The target is an ArsR/SmtB family transcription factor from Pseudomonadota, possibly a single domain of it.

Target sequence: MTEFLLMLSALSHETRLETFRLLVTEMPLGLPAGEIARRLGTVSTTMSTHLGILERARLIASRRTGRSIIYTASLGTMQELIVYLLKDCCKGDPTSCATVTAMLATATAPGEAETAPIQN

Starting binder: SNSSERILKFLRKFPGSMIDLAAEMSGGDPKEYIRLLKILKVIFEVLVKMLRMAGFLDDSDEVDEIISIFKDEIEKAKS

The predicted pose of the binder on its target:
């Protein structure tokens, strides 16, 4: 519950929700803050604040690539959120919820090929 | 495949449960209800994306009409 409410709070601003949607569509590569700000028409300092809020909620992650910081959506965190919703929403059909939960784990699990050193 | 048919059946029902949750959490505040519906719509879109990434849902499967359930409820709540 507490983590669910934190994630909802982080998404409870139009700019943050649209930032997250944009980063989901830009998976797996992500975008730098300047491009996110440009696409959403948001001032850079305001965008940095929003990105910090989303990152503290673990909904996005950042990595340094040269001189840029690149932000990506965190599907692992979204999986946790969806699984939490499934527990509330599947009281009449627990088998379907268990099935979908297992399917989501496949989408976010590092496979054996992903554990190989595929370093950039 | 049979997996795709089962998942689509679930996906057609799940938005109703999410909408019920938003109604409960909003406590009768229509602005909070609309805000929650917009968030839940994004969460549902991610669910669809993850199922496609894992191979349980084809790109040819039509989910746009299911996603529109959220759009319709949001517009209804604004009026």
């Amino acid at each position: 519950m507490t983590e669910f409410l934190l994630m909802l709070s982080a998404l409870s601003h139009e700019t943050r929700l649209e930032t997250f949607r944009l980063l989901v569509t830009e998976m797996p590569l992500g975008l730098p803050a300047g491009e996110i700000a440009r696409r959403l028409g948001t001032v850079s300092t305001t965008m940095s604040t929003h990105l910090g809020i989303l990152e503290r909620a673990r909904l996005i992650a950042s990595r340094r690539t040269g001189r840029s910081i690149i932000y990506t959506a965190s599907l692992g965190t979204m999986q946790e959120l969806i699984v939490y919703l499934l527990k509330d929403c599947c009281k009449g059909d627990p088998t379907s919820c268990a099935t979908v939960t297992a399917m989501l784990a496949t989408a976010t699990a590092p496979g054996e090929a992903e554990t190989a050193p595929i370093q950039n | 495949s049979n997996s795709s048919e089962r998942i689509l059946k679930f996906l057609r029902k799940f938005p109703g449960s999410m909408i019920d949750l938003a109604a409960e959490m909003s406590g009768g505040d229509p602005k909070e209800y609309i805000r929650l519906l917009k968030i839940l719509k994004v969460i549902f879109e991610v669910l669809v994306k993850m199922l496609r990434m894992a191979g349980f849902l084809d790109d040819s499967d039509e989910v746009d009409e299911i996603i529109s359930i959220f759009k319709d409820e949001i517009e209804k709540a604004k009026s």

All structures and binding outcomes described here were computed, and none was measured.

## Design 1: R35T+I43W

My read on R35T+I43W was a large predicted loss of affinity relative to the starting binder. Both sites lay on the binder's second helix. Thr35 kept arginine's contact with target Ser12. Ile43 had sat among target Met78, Leu81, Ile82 and Leu85, whereas tryptophan gave up Ile82 and reached Phe4 and Leu11. The ring may have been too bulky, though the pairing left the cause open.

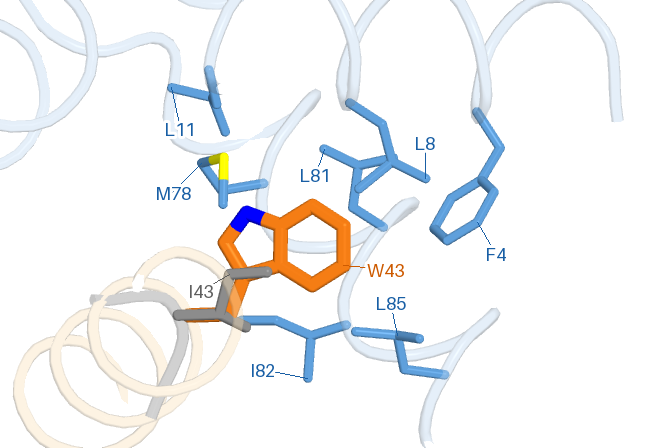
I43W beside target Phe4, Leu11, Met78 and Leu85, with the old side chain gray, the new one orange and target residues blue. Dashes in these pictures mark polar contacts in a single prediction; a bond that most other predictions lack is treated as absent in the text.

## Design 2: M50K+F56L

The M50K+F56L variant lost much of its predicted affinity. On the second helix, Met50 had lain against target Leu75, Gln79, Leu104 and Ala107. Lysine retained only Leu75 of these, hydrogen bonding to its backbone, and touched Thr108. In the binder's loop, Leu56 kept target Met103 but lost Thr106. Trading nonpolar packing for a charge was plausibly costly.

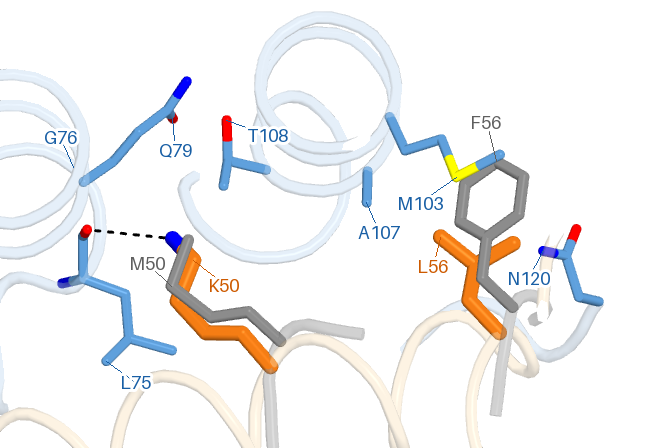
M50K+F56L with target Leu75, Gln79, Met103, Ala107 and Thr108.

## Design 3: R35Y+L51M

I flagged R35Y+L51M as predicted to bind more loosely than the running best. Tyr35 lost arginine's contact with target Ser12 and found no stable replacement. Met51, on the second helix, kept target Met103 and added Leu104. The lost contact offered the simpler explanation, but neither substitution was tested alone.

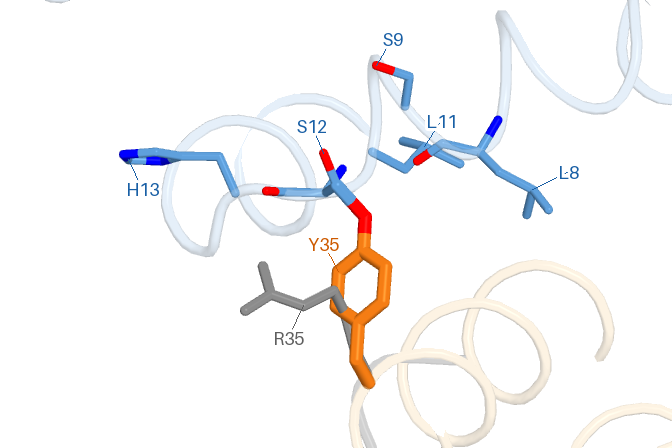
R35Y near target Leu11, Ser12 and His13.

## Design 4: K41V+M50Y

For K41V+M50Y, my read was a steep drop in modelled affinity. Valine removed the second helix's Lys41, whose positive charge had sat near target Arg21, while tyrosine replaced the flexible Met50. The complex could not be modelled with confidence, so no new contacts could be assigned. A rigid ring fitting poorly at position 50 remained only a guess.

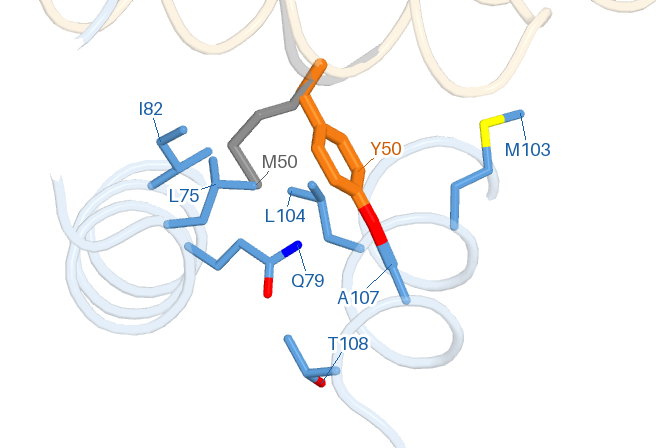
M50Y with target Leu75, Gln79, Leu104 and Ala107.

## Design 5: K49T+F56Y

The K49T+F56Y variant lost predicted affinity. Lys49, on the second helix, had rested against target Val24 and Met27, but the shorter threonine only grazed Val24. Tyr56 kept target Met103 and lost Thr106. Thinner packing could have explained the decline, despite a new salt bridge between binder Lys9 and target Asp93.

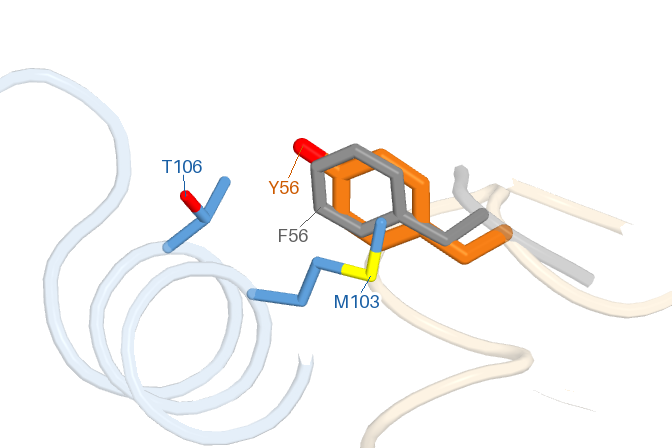
F56Y beside target Met103 and Thr106.

## Design 6: L40F+V42T

I flagged L40F+V42T as predicted to bind more tightly than the running best. On the second helix, Phe40 covered target Leu85 as leucine had. Thr42 preserved valine's packing against target Leu17 and Phe20 and added a hydrogen bond to Arg21. Threonine resembles valine in shape but carries a hydroxyl, which seemed to suit this partly polar site, although Phe40 may also have contributed. Both substitutions were carried forward.

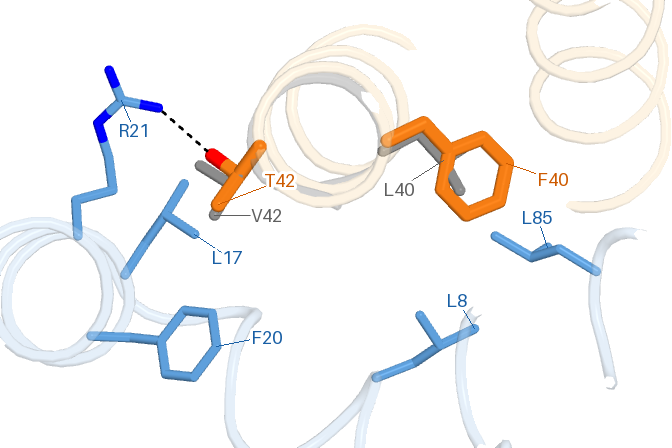
L40F+V42T with target Leu17, Phe20, Arg21 and Leu85.

## Design 7: I43F+A54L

My read on I43F+A54L was a large predicted loss against the new running best. Phe43 reached target Leu8, Leu11 and Met78 but left Ile82. Leu54, late in the second helix, kept alanine's partners, target Thr106 and Ala107. Binder Ile39, Met50 and Met53 all lost contacts, suggesting that the added bulk disturbed the helix's seating.

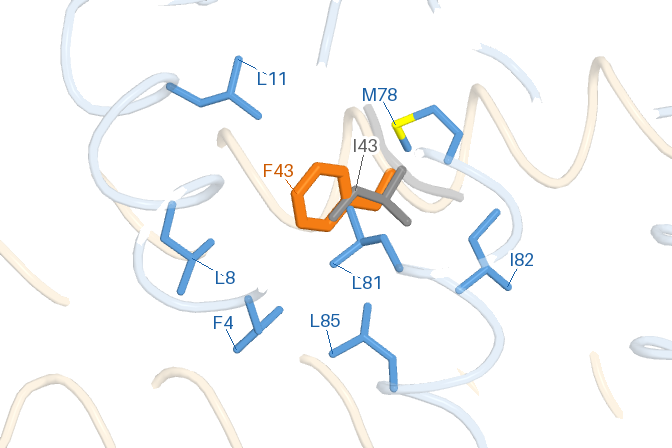
I43F among target Leu8, Leu11, Met78, Leu81 and Leu85.

## Design 8: R35M

The R35M variant gained predicted affinity. Arg35 had only brushed target Ser12 in the running best, whereas methionine settled against Ser12, His13 and Leu17. Binder Lys38 also formed a salt bridge with target Glu14. A flexible, uncharged side chain apparently fitted this patch better. The gain belonged to this substitution alone, and it was carried forward.

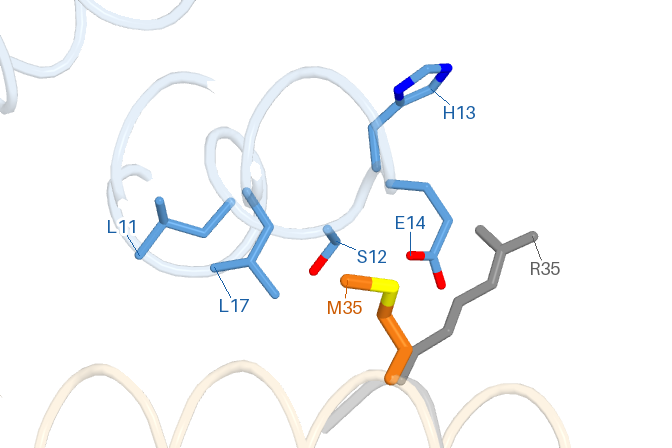
R35M beside target Ser12, His13, Glu14 and Leu17.

## Design 9: F56Y

I flagged F56Y as indistinguishable from the running best in predicted affinity. Tyrosine met target Met103 as phenylalanine had, though binder Ala54 lost target Thr106. The hydroxyl appeared tolerated, which pointed toward K49T as the liability in design 5, albeit in a different background. Phe56 stayed.

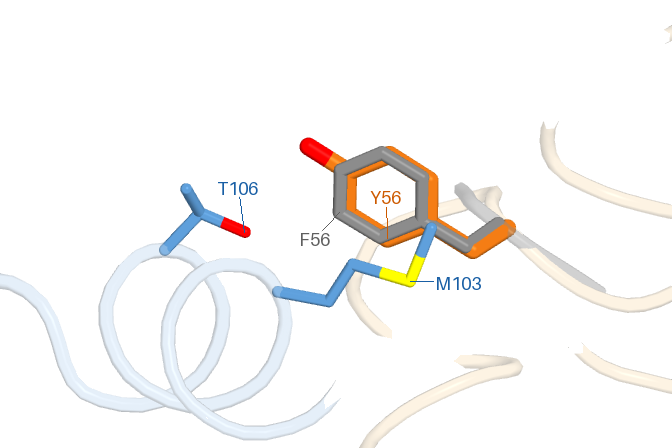
F56Y alongside target Met103 and Thr106.

## Design 10: M50L+A54K

My read on M50L+A54K was no real difference in predicted affinity. Leu50 retained target Leu75, Gln79 and Leu104, losing Ala107. Lys54 exchanged alanine's packing for contact with target Leu104 and hydrogen bonds to the backbone of Leu104 and Thr106. Leucine seemed to preserve the nonpolar character of position 50. Neither substitution was kept.

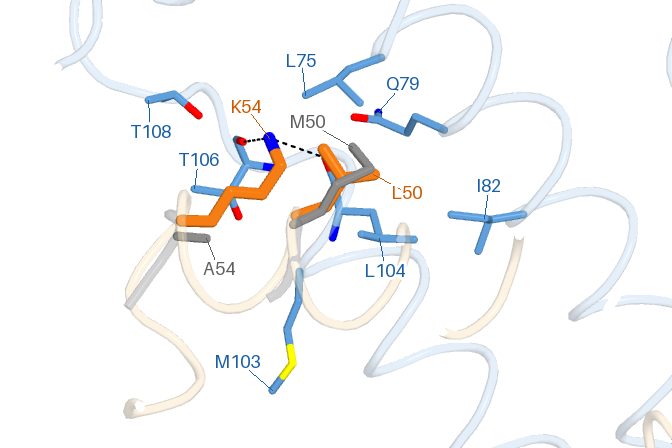
M50L+A54K with target Leu75, Gln79, Leu104 and Thr106.

## Design 11: E45K+L47R

The E45K+L47R variant suffered a large loss of predicted affinity. Midway along the second helix, Lys45 replaced glutamate's salt bridge to target Arg21 with a like charge, and binder Thr42 lost its hydrogen bond there. Arg47 kept leucine's partners, target Ile82 and Leu104, and bonded to the Leu104 backbone, but brought charge into a nonpolar site. Either change could have been costly.

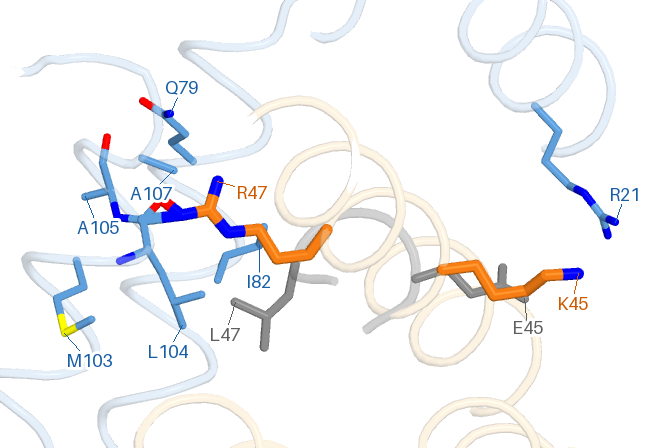
E45K+L47R with target Arg21, Ile82 and Leu104.

## Design 12: I7L+I43Y

I flagged I7L+I43Y as predicted to bind far more loosely than the running best. Leu7, on the first helix, preserved isoleucine's contact with target Met103. Tyr43 kept target Met78, Leu81 and Leu85 and extended to Leu8 and Leu11. The contacts alone did not explain the drop, but a poorly accommodated ring would have matched designs 1 and 7.

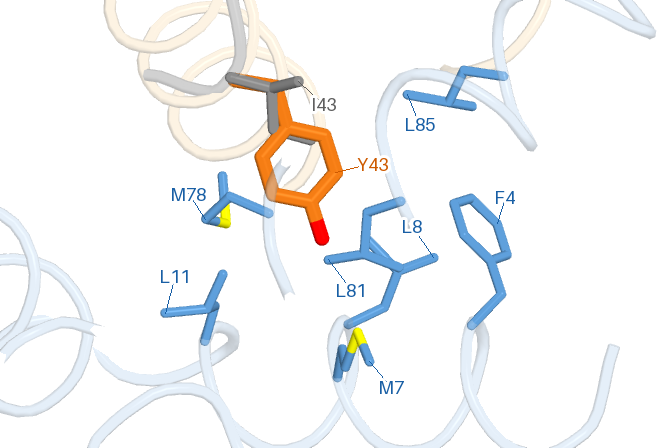
I43Y among target Leu8, Leu11, Met78, Leu81 and Leu85.

## Design 13: F40N+K49H

For F40N+K49H, my read was a predicted loss of affinity. The small, polar Asn40 scarcely reached target Leu85, which phenylalanine had covered. His49 lost lysine's contact with target Val24 and held no other consistently. Both substitutions uncovered nonpolar target surface, a likely cost that could not be divided between them.

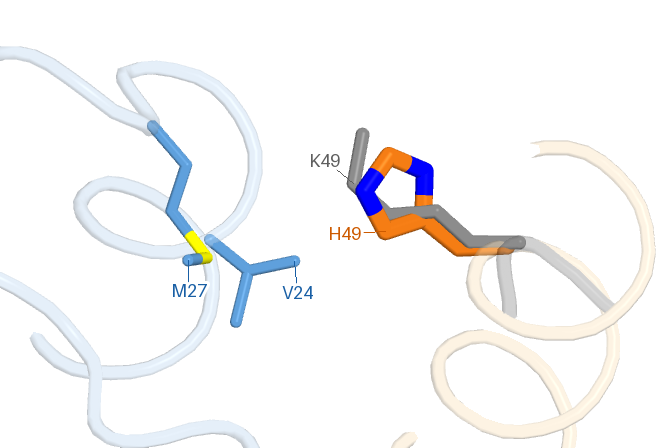
K49H near target Val24 and Met27.

## Design 14: A54K

The A54K variant kept about the same predicted affinity. Lysine again replaced alanine's packing with hydrogen bonds to the backbone of target Leu104 and Thr106, and also bonded to Thr108. Binder Met50 lost target Ala107. The new bonds may merely have offset lost packing and the cost of displacing water. Ala54 stayed.

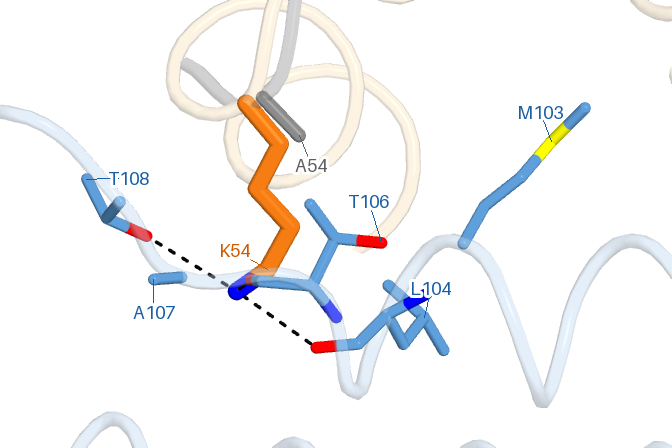
A54K beside target Leu104, Thr106, Ala107 and Thr108.

## Design 15: L21F+I43Y

I flagged L21F+I43Y as far looser than the running best in the prediction. Binder Leu21, on the first helix, had skimmed target Leu85, Asp88 and Cys89, while phenylalanine engaged Phe4 and Leu85. Tyr43 added target Leu11 to isoleucine's contacts. With a different partner substitution, tyrosine again accompanied a large decline, strengthening the inference that position 43 disfavored aromatic bulk.

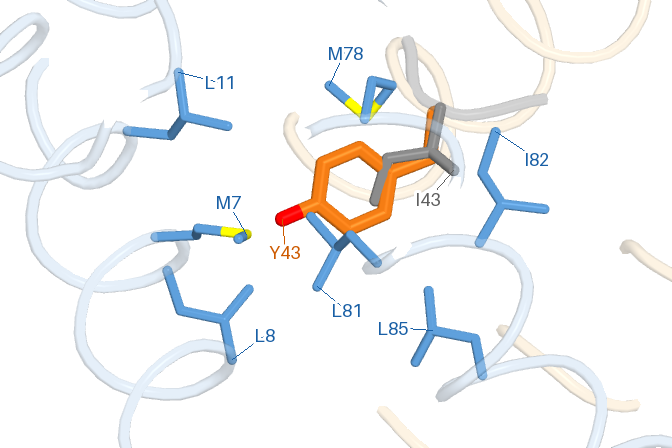
I43Y surrounded by target Leu11, Met78, Leu81 and Leu85.

## Design 16: F14I

My read on F14I was no real change in predicted affinity. On the first helix, Phe14 had lain against target Leu85, Leu86 and Cys89. Isoleucine only lightly touched the latter two, so the ring's packing apparently mattered less than its contacts suggested. Phe14 was retained.

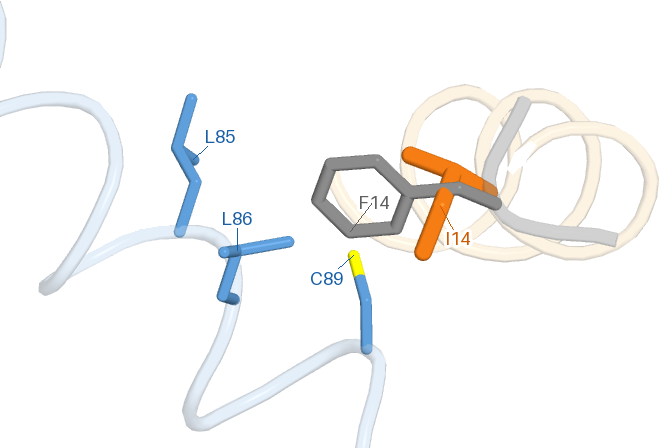
F14I near target Leu85, Leu86 and Cys89.

## Design 17: P30K

The P30K variant roughly kept its predicted affinity. Neither proline nor lysine, early in the binder's second helix, made lasting contact with the target, which probably explained the indifference. Pro30 stayed.

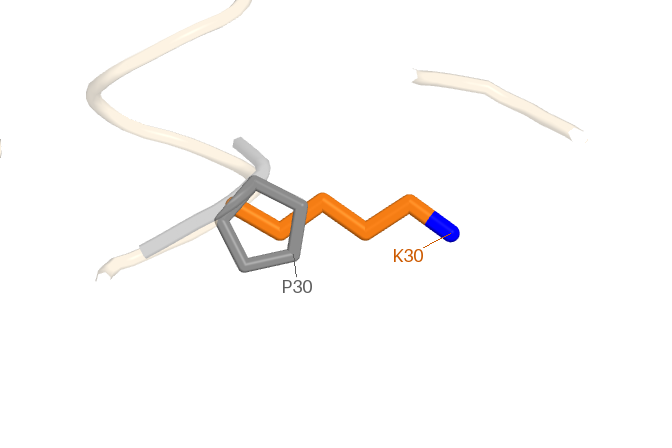
P30K, with no target residue close enough to be drawn.

## What the predictions favored

The best binder overall was design 8, carrying R35M+L40F+V42T. Its interface was modelled confidently, and its predicted binding was far better than the starting binder's.

Final binder: SNSSERILKFLRKFPGSMIDLAAEMSGGDPKEYIMLLKIFKTIFEVLVKMLRMAGFLDDSDEVDEIISIFKDEIEKAKS

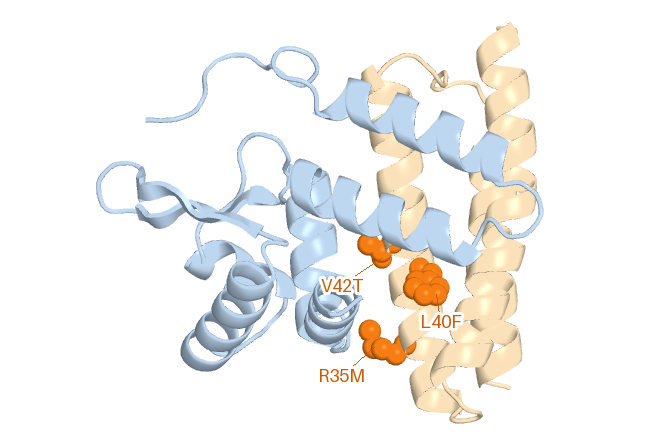
The final complex, with the target pale blue, the binder pale orange and the side chains changed from the start as orange spheres.

The predictions favored a largely nonpolar face on the binder's second helix. Its core comprised Ile43 against target Met78, Leu81 and Leu85, Leu47 against Ile82 and Leu104, and methionine or leucine at position 50 against Leu75, Gln79 and Leu104. Binder Met35 suited target Ser12, His13 and Leu17, while Phe40 covered Leu85 and Lys49 reached Val24. Target Arg21 was best served by a hydroxyl at binder position 42 and an acid at 45. Binder positions 14, 30, 54 and 56 tolerated the single substitutions tried.

The predictions argued against aromatic rings at binder position 43, lysine or tyrosine at 50, positive charge at 45 or 47, and shorter polar side chains at 40 or 49. These warnings all came from paired substitutions, with position 43 the most consistently implicated.